User: The target is a DUF4333 domain-containing protein from Gordonia phthalatica: MAGGAASIALLAGCSMTSEISQENLQKEVSAKMTPKLGQIDEVVCEGGLEAKVDATQKCKLKTSGMWREATVTATEVDGDNVKFNINVPPGTTTPPSE

The starting binder is a nanobody: QVQLVESGGGLVQPGGSLRLSCVDSRSLISIKDPNWYRQAPGKERELVAALLTSGSTYYADSVKGRFTISRDNAKNTVYLQMRDLKPEDTAVYYCNLDDENDFWYGPWGQGTQVTVSS

How does it sit?

Advisor: Numbering runs sequentially along each chain, without an antibody scheme. The binder's CDR3 loop follows a target strand, with Phe103 and Tyr105 making backbone hydrogen bonds to target Phe84 and Val82. In CDR2, Leu52 and Tyr58 rest against target Pro35, in a helical stretch. Binder Asp33, Glu44, Asp98 and Asp99 form salt bridges with target Lys36, Lys27, Lys32 and Lys83, respectively. All structures and binding changes here are computed, with no measurement to confirm them.

User: What does the binder swap Asp99Met do?

Advisor: It is predicted to weaken binding. Uncharged methionine cannot keep this CDR3 position's salt bridge with target Lys83 and finds no lasting partner. Binder Asp102 also loses its hydrogen bond to target Asn85. These losses probably explain the result, and the starting design remains the current lead.

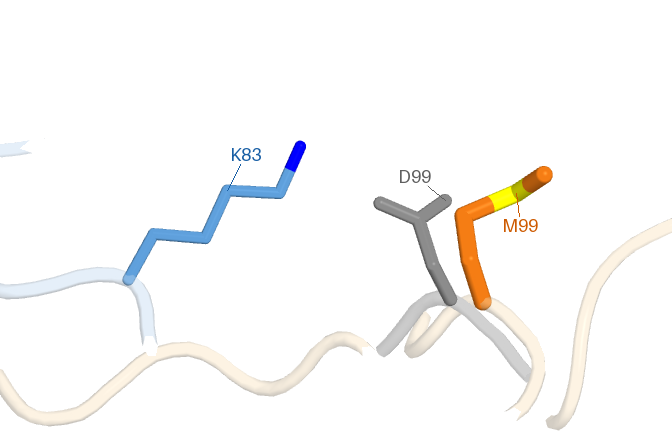
Asp99Met beside target Lys83, with the old side chain gray, the new one orange and target residues blue. Throughout, dashed lines are the polar contacts of just the one model drawn; only those that persist from model to model count as bonds in the text.

User: What about Asp33Asn + Tyr58Trp?

Advisor: This pair is predicted to strengthen binding and becomes the current lead. The contacts don't explain why: Asn33, in CDR1, gives up the salt bridge with target Lys36, while Trp58 only grazes target Thr34, where tyrosine lay against both Thr34 and Pro35. Neither swap can be credited individually.

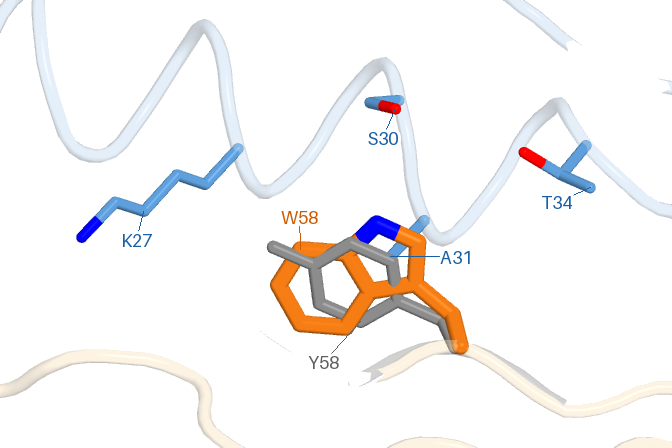
Tyr58Trp near target Lys27, Ser30, Ala31 and Thr34, with the old binder laid onto the new pose.

User: And Asn33Asp + Leu52Phe?

Advisor: Together they are predicted to stabilize the complex, so both carry forward. The restored Asp33 has no stable target contact, just like asparagine. Phe52 keeps leucine's contact with target Pro35 and adds Lys32. A flat ring plausibly suits proline and the hydrocarbon part of lysine, though the gain belongs to the pair. Hydrogen bonds from binder Glu100 and Tyr105 disappear.

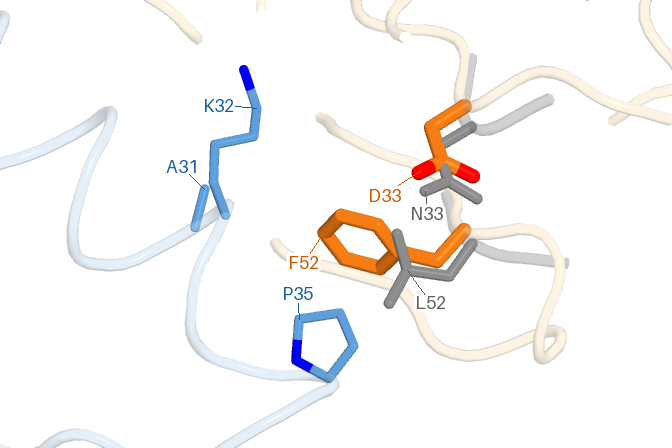
Leu52Phe + Asn33Asp with target Ala31, Lys32 and Pro35.

User: How does Asn35Trp + Trp58His fare?

Advisor: The prediction is weaker binding, so the step is dropped. In CDR1, Trp35 presses against target Ala31 and Lys32, where asparagine only brushed Lys32. However, Trp58 lies across target Lys27 and Ala31 in the current lead, and the smaller histidine reaches only Ala31. Binder Glu46 also loses its salt bridge with Lys27. Those losses may outweigh the hydrogen bonds gained elsewhere.

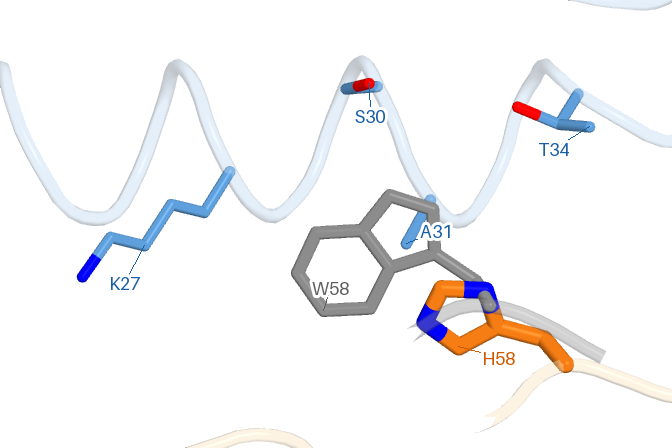
Trp58His near target Lys27, Ser30, Ala31 and Thr34.

User: What happens with Phe52Tyr + Trp58Ile?

Advisor: They are predicted to destabilize the complex and are not kept. Tyr52 hydrogen-bonds to the target's Ala31 backbone and trades Lys32 for Thr34, staying against Pro35. Ile58 retains target Ala31 but lets go of Lys27. Reduced coverage of the helix is a possible cause, although the two effects can't be separated.

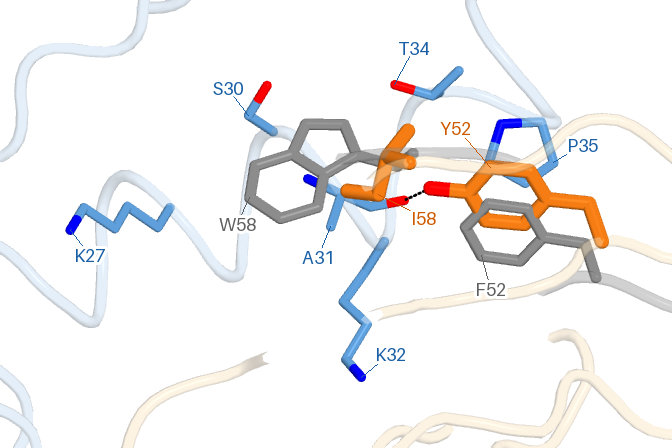
Phe52Tyr + Trp58Ile with target Lys27, Ala31, Lys32, Thr34 and Pro35.

User: And Asp98Pro + Tyr105His?

Advisor: Predicted binding is essentially unchanged, and the current lead stays. Proline removes CDR3's salt bridge with target Lys32. His105 preserves tyrosine's contact with target Ile20 and its backbone bond to Val82, and adds Glu28. Binder Phe52 and Trp108 also gain contacts, so gains and losses may cancel.

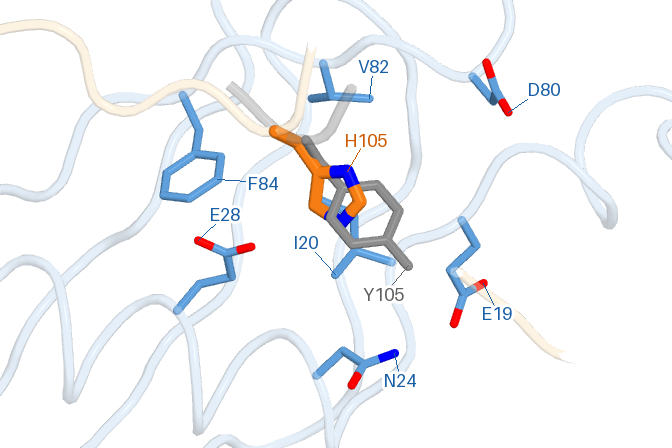
Tyr105His among target Ile20, Asn24, Glu28, Val82 and Phe84.

User: What does Trp58Asn + Phe103Asp give?

Advisor: It is predicted to weaken binding greatly and is discarded. Asn58 exchanges contact with target Lys27 for a hydrogen bond to Thr34. Phe103 nestles among target Lys32, Phe84 and Ile86; aspartate keeps the backbone bond but loses Ile86. Placing a charge against this largely nonpolar patch is probably costly, and new polar contacts elsewhere in CDR3 don't rescue the pair.

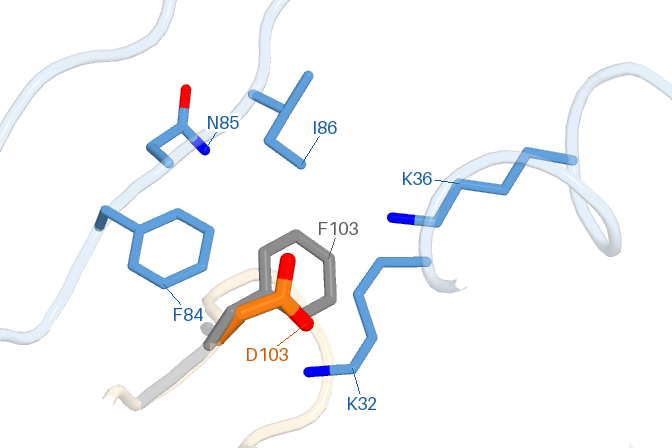
Phe103Asp beside target Lys32, Phe84 and Ile86.

User: What about Phe103Ser alone?

Advisor: This swap is predicted to destabilize the complex, so Phe103 stays. Serine still meets target Lys32 and Phe84 and keeps the backbone bond, but falls short of Ile86. With only one residue changed, this suggests that the ring's nonpolar bulk contributes beyond the backbone pairing.

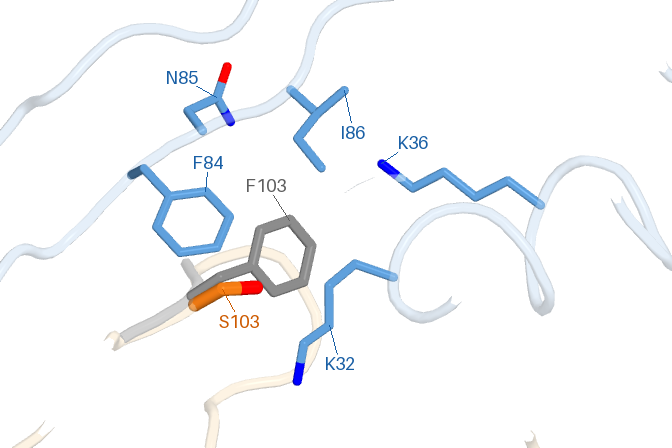
Phe103Ser beside target Lys32, Phe84 and Ile86.

User: How about Trp58Tyr + Gly106Ser?

Advisor: Much weaker binding is predicted, and neither swap is retained. Tyr58 touches target Ala31 but not Lys27, and the salt bridge from binder Glu46 to Lys27 goes too. In CDR3, Ser106 sits against target Asn81, which glycine only skimmed. A side chain there might restrict the loop's shape, but either swap could be responsible.

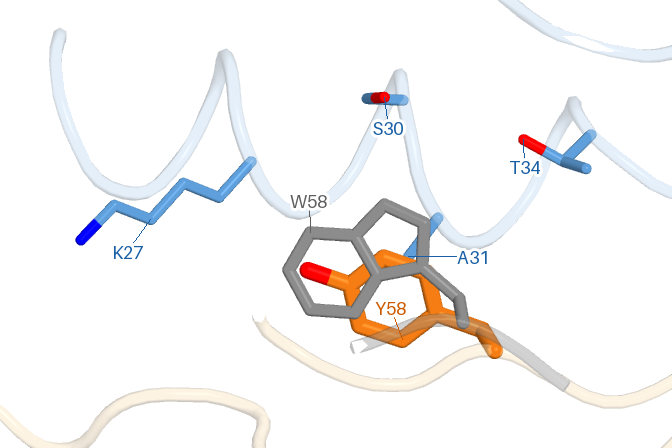
Trp58Tyr near target Lys27, Ser30, Ala31 and Thr34.

User: And Trp58Leu by itself?

Advisor: It is predicted to destabilize the complex severely, leaving the current lead in place. Where tryptophan spans target Lys27 and Ala31, leucine scarcely reaches Ala31. The bridge from binder Glu46 to Lys27 vanishes again, and extra CDR3 hydrogen bonds don't compensate. The position apparently needs tryptophan's broad surface, since hydrophobicity alone isn't enough.

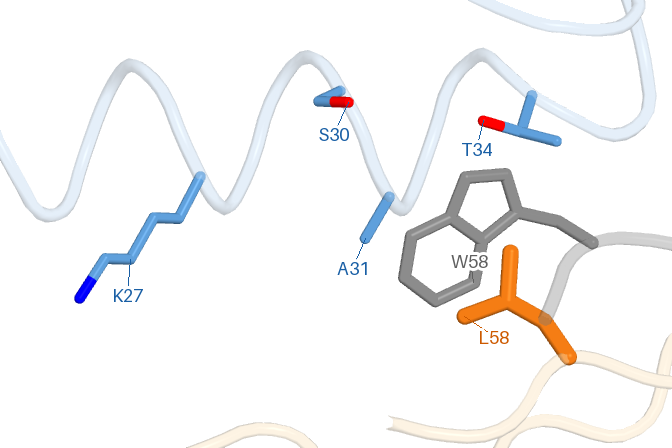
Trp58Leu near target Lys27, Ser30, Ala31 and Thr34.

User: What comes of Phe103Glu + Tyr105Thr?

Advisor: The pair is predicted to weaken binding sharply and is set aside. Glu103 gains a salt bridge with target Lys36 but loses Ile86. Thr105 adds a hydrogen bond to the target's Val82 backbone but loses Ile20. Both original backbone bonds survive, which suggests that the new polar links are a poor trade for two rings' nonpolar contacts.

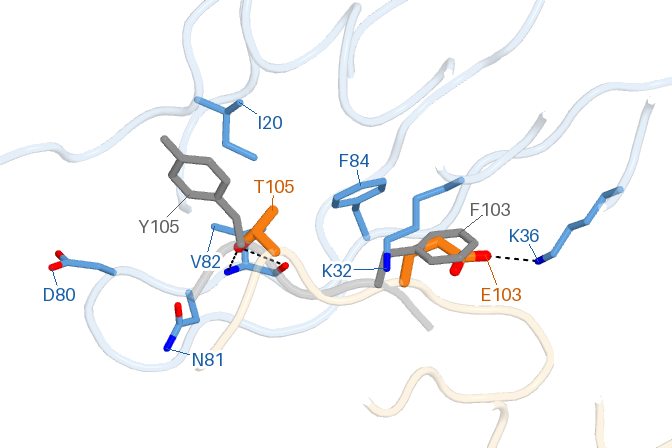
Phe103Glu + Tyr105Thr with target Ile20, Lys32, Lys36, Val82 and Phe84.

User: What does Trp104Gln do?

Advisor: It is predicted to strengthen binding greatly and joins the current lead. In CDR3, tryptophan covered target Asn81, Val82 and Lys83, whereas glutamine touches only Lys83. Binder Trp108 gains a hydrogen bond to the target's Asp80 backbone, while binder Asp102 leaves Lys83. The contacts don't readily explain so large a gain. Perhaps a slimmer, polar side chain suits this polar strand face and lets the loop settle.

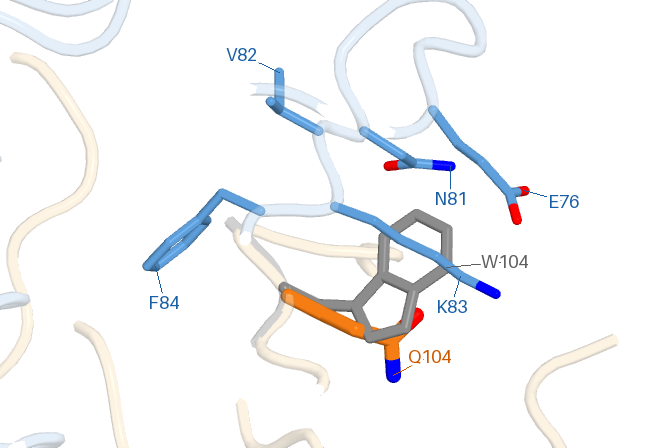
Trp104Gln beside target Glu76, Asn81, Val82 and Lys83.

User: And Phe52Val?

Advisor: A large loss of complex stability is predicted, so Phe52 remains. In the current lead its ring covers target Thr34 and Pro35, while valine reaches only Pro35. Binder Arg45 also loses its salt bridge with target Asp80, and Trp58 its hydrogen bond to target Ser30. The ring may therefore help seat the wider interface.

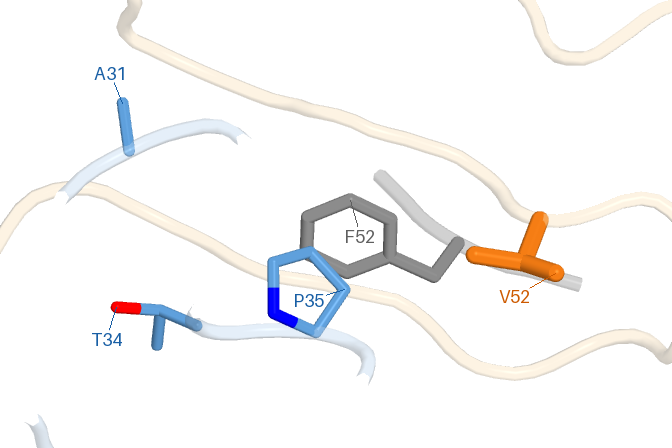
Phe52Val near target Ala31, Thr34 and Pro35.

User: How does Trp58Ile + Tyr105Leu turn out?

Advisor: It is predicted to weaken binding substantially and is not adopted. Ile58 touches target Ala31 and Thr34 but gives up Lys27 and Ser30, including the hydrogen bond its side chain cannot make. Leu105 keeps target Ile20 and the Val82 backbone bond, and adds Phe84. Binder Leu47 loses target Glu28. Position 58 is the likelier cause, though this step doesn't isolate it.

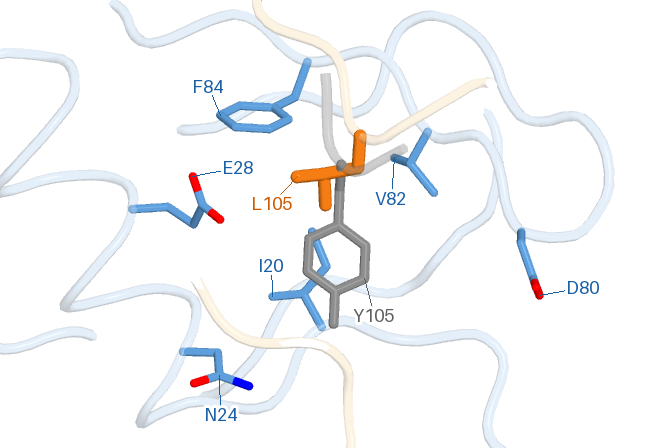
Tyr105Leu among target Ile20, Glu28, Val82 and Phe84.

User: What about Phe52Tyr + Phe103Ile?

Advisor: These swaps are predicted to destabilize the complex, and the current lead holds. Tyr52 again bonds to the target's Ala31 backbone and keeps Pro35, but loses Thr34. Ile103 retains phenylalanine's partners and adds target Glu28, while CDR3 gains backbone bonds to target Lys32. The contacts offer no clear explanation.

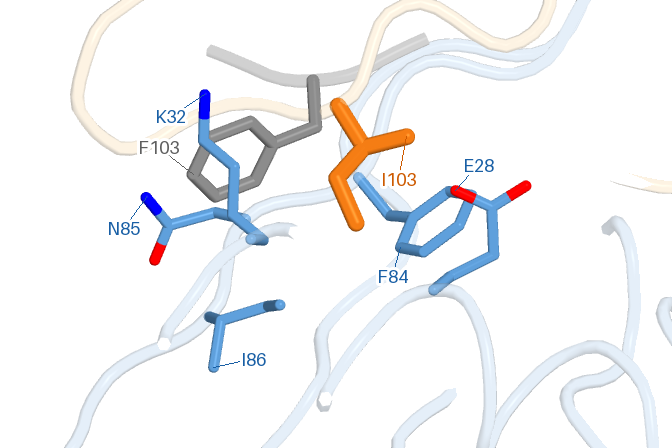
Phe103Ile among target Glu28, Lys32, Phe84 and Ile86.

User: And Phe103Tyr + Gly106Ile?

Advisor: The prediction is far weaker binding, so neither carries forward. Tyr103 keeps the ring's contacts and adds a hydrogen bond to target Lys36. Ile106 leans on target Asp80, where glycine just brushed Asn81. Despite gains elsewhere, binder framework residues Glu44, Arg45 and Glu46 lose their links to target Ser21, Asp80 and Lys27. Bulk at 106 may displace the framework, though tyrosine could contribute.

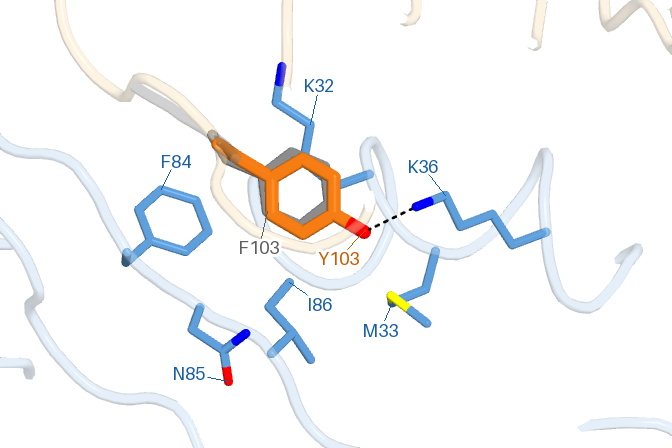
Phe103Tyr beside target Lys32, Lys36, Phe84 and Ile86.

User: What does Thr57Val do?

Advisor: It leaves predicted binding about the same and isn't kept. This CDR2 threonine has no persistent target contact, and the similarly sized valine only grazes target Thr34. The position seems peripheral.

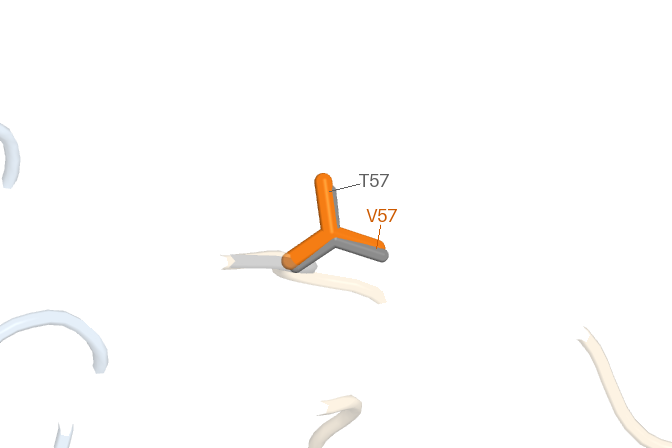
Thr57Val, with no target residue close enough to be drawn.

User: Which design comes out best overall?

Advisor: The one carrying Leu52Phe + Tyr58Trp + Trp104Gln, with Asp33 restored. It is predicted to bind far more strongly than the start, and its modelled interface is confident.

Its sequence is: QVQLVESGGGLVQPGGSLRLSCVDSRSLISIKDPNWYRQAPGKERELVAALFTSGSTWYADSVKGRFTISRDNAKNTVYLQMRDLKPEDTAVYYCNLDDENDFQYGPWGQGTQVTVSS

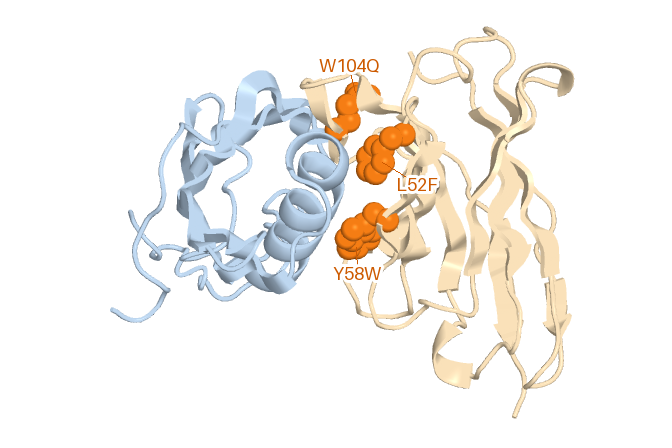
The whole final complex, with the target pale blue, the binder pale orange and side chains that differ from the start as orange spheres.

User: So what does this target want from a binder?

Advisor: The predictions favor aromatic cover on the target's helical stretch: binder Trp58 across Lys27, Ser30 and Ala31, and binder Phe52 over Thr34 and Pro35. Along the target strand, they favor backbone pairing from binder positions 103 and 105, with Phe103 against Lys32, Phe84 and Ile86, and Tyr105 against Ile20. Histidine at 105 appears tolerable, though only seen in a pair. Between them, polar Gln104 beside target Lys83 is preferred to tryptophan.

Around this core, binder Arg45, Glu46 and Asp98 pair with oppositely charged target Asp80, Lys27 and Lys32, although the last bridge may be dispensable.

The predictions argue against smaller side chains at 52 and 58, and small polar or acidic ones at 103. Methionine at 99 is disfavored in the starting design. Keeping Gly106 looks prudent, though its replacements only appear in pairs. An added hydrogen bond or salt bridge is not enough to justify giving up a well-fitted ring.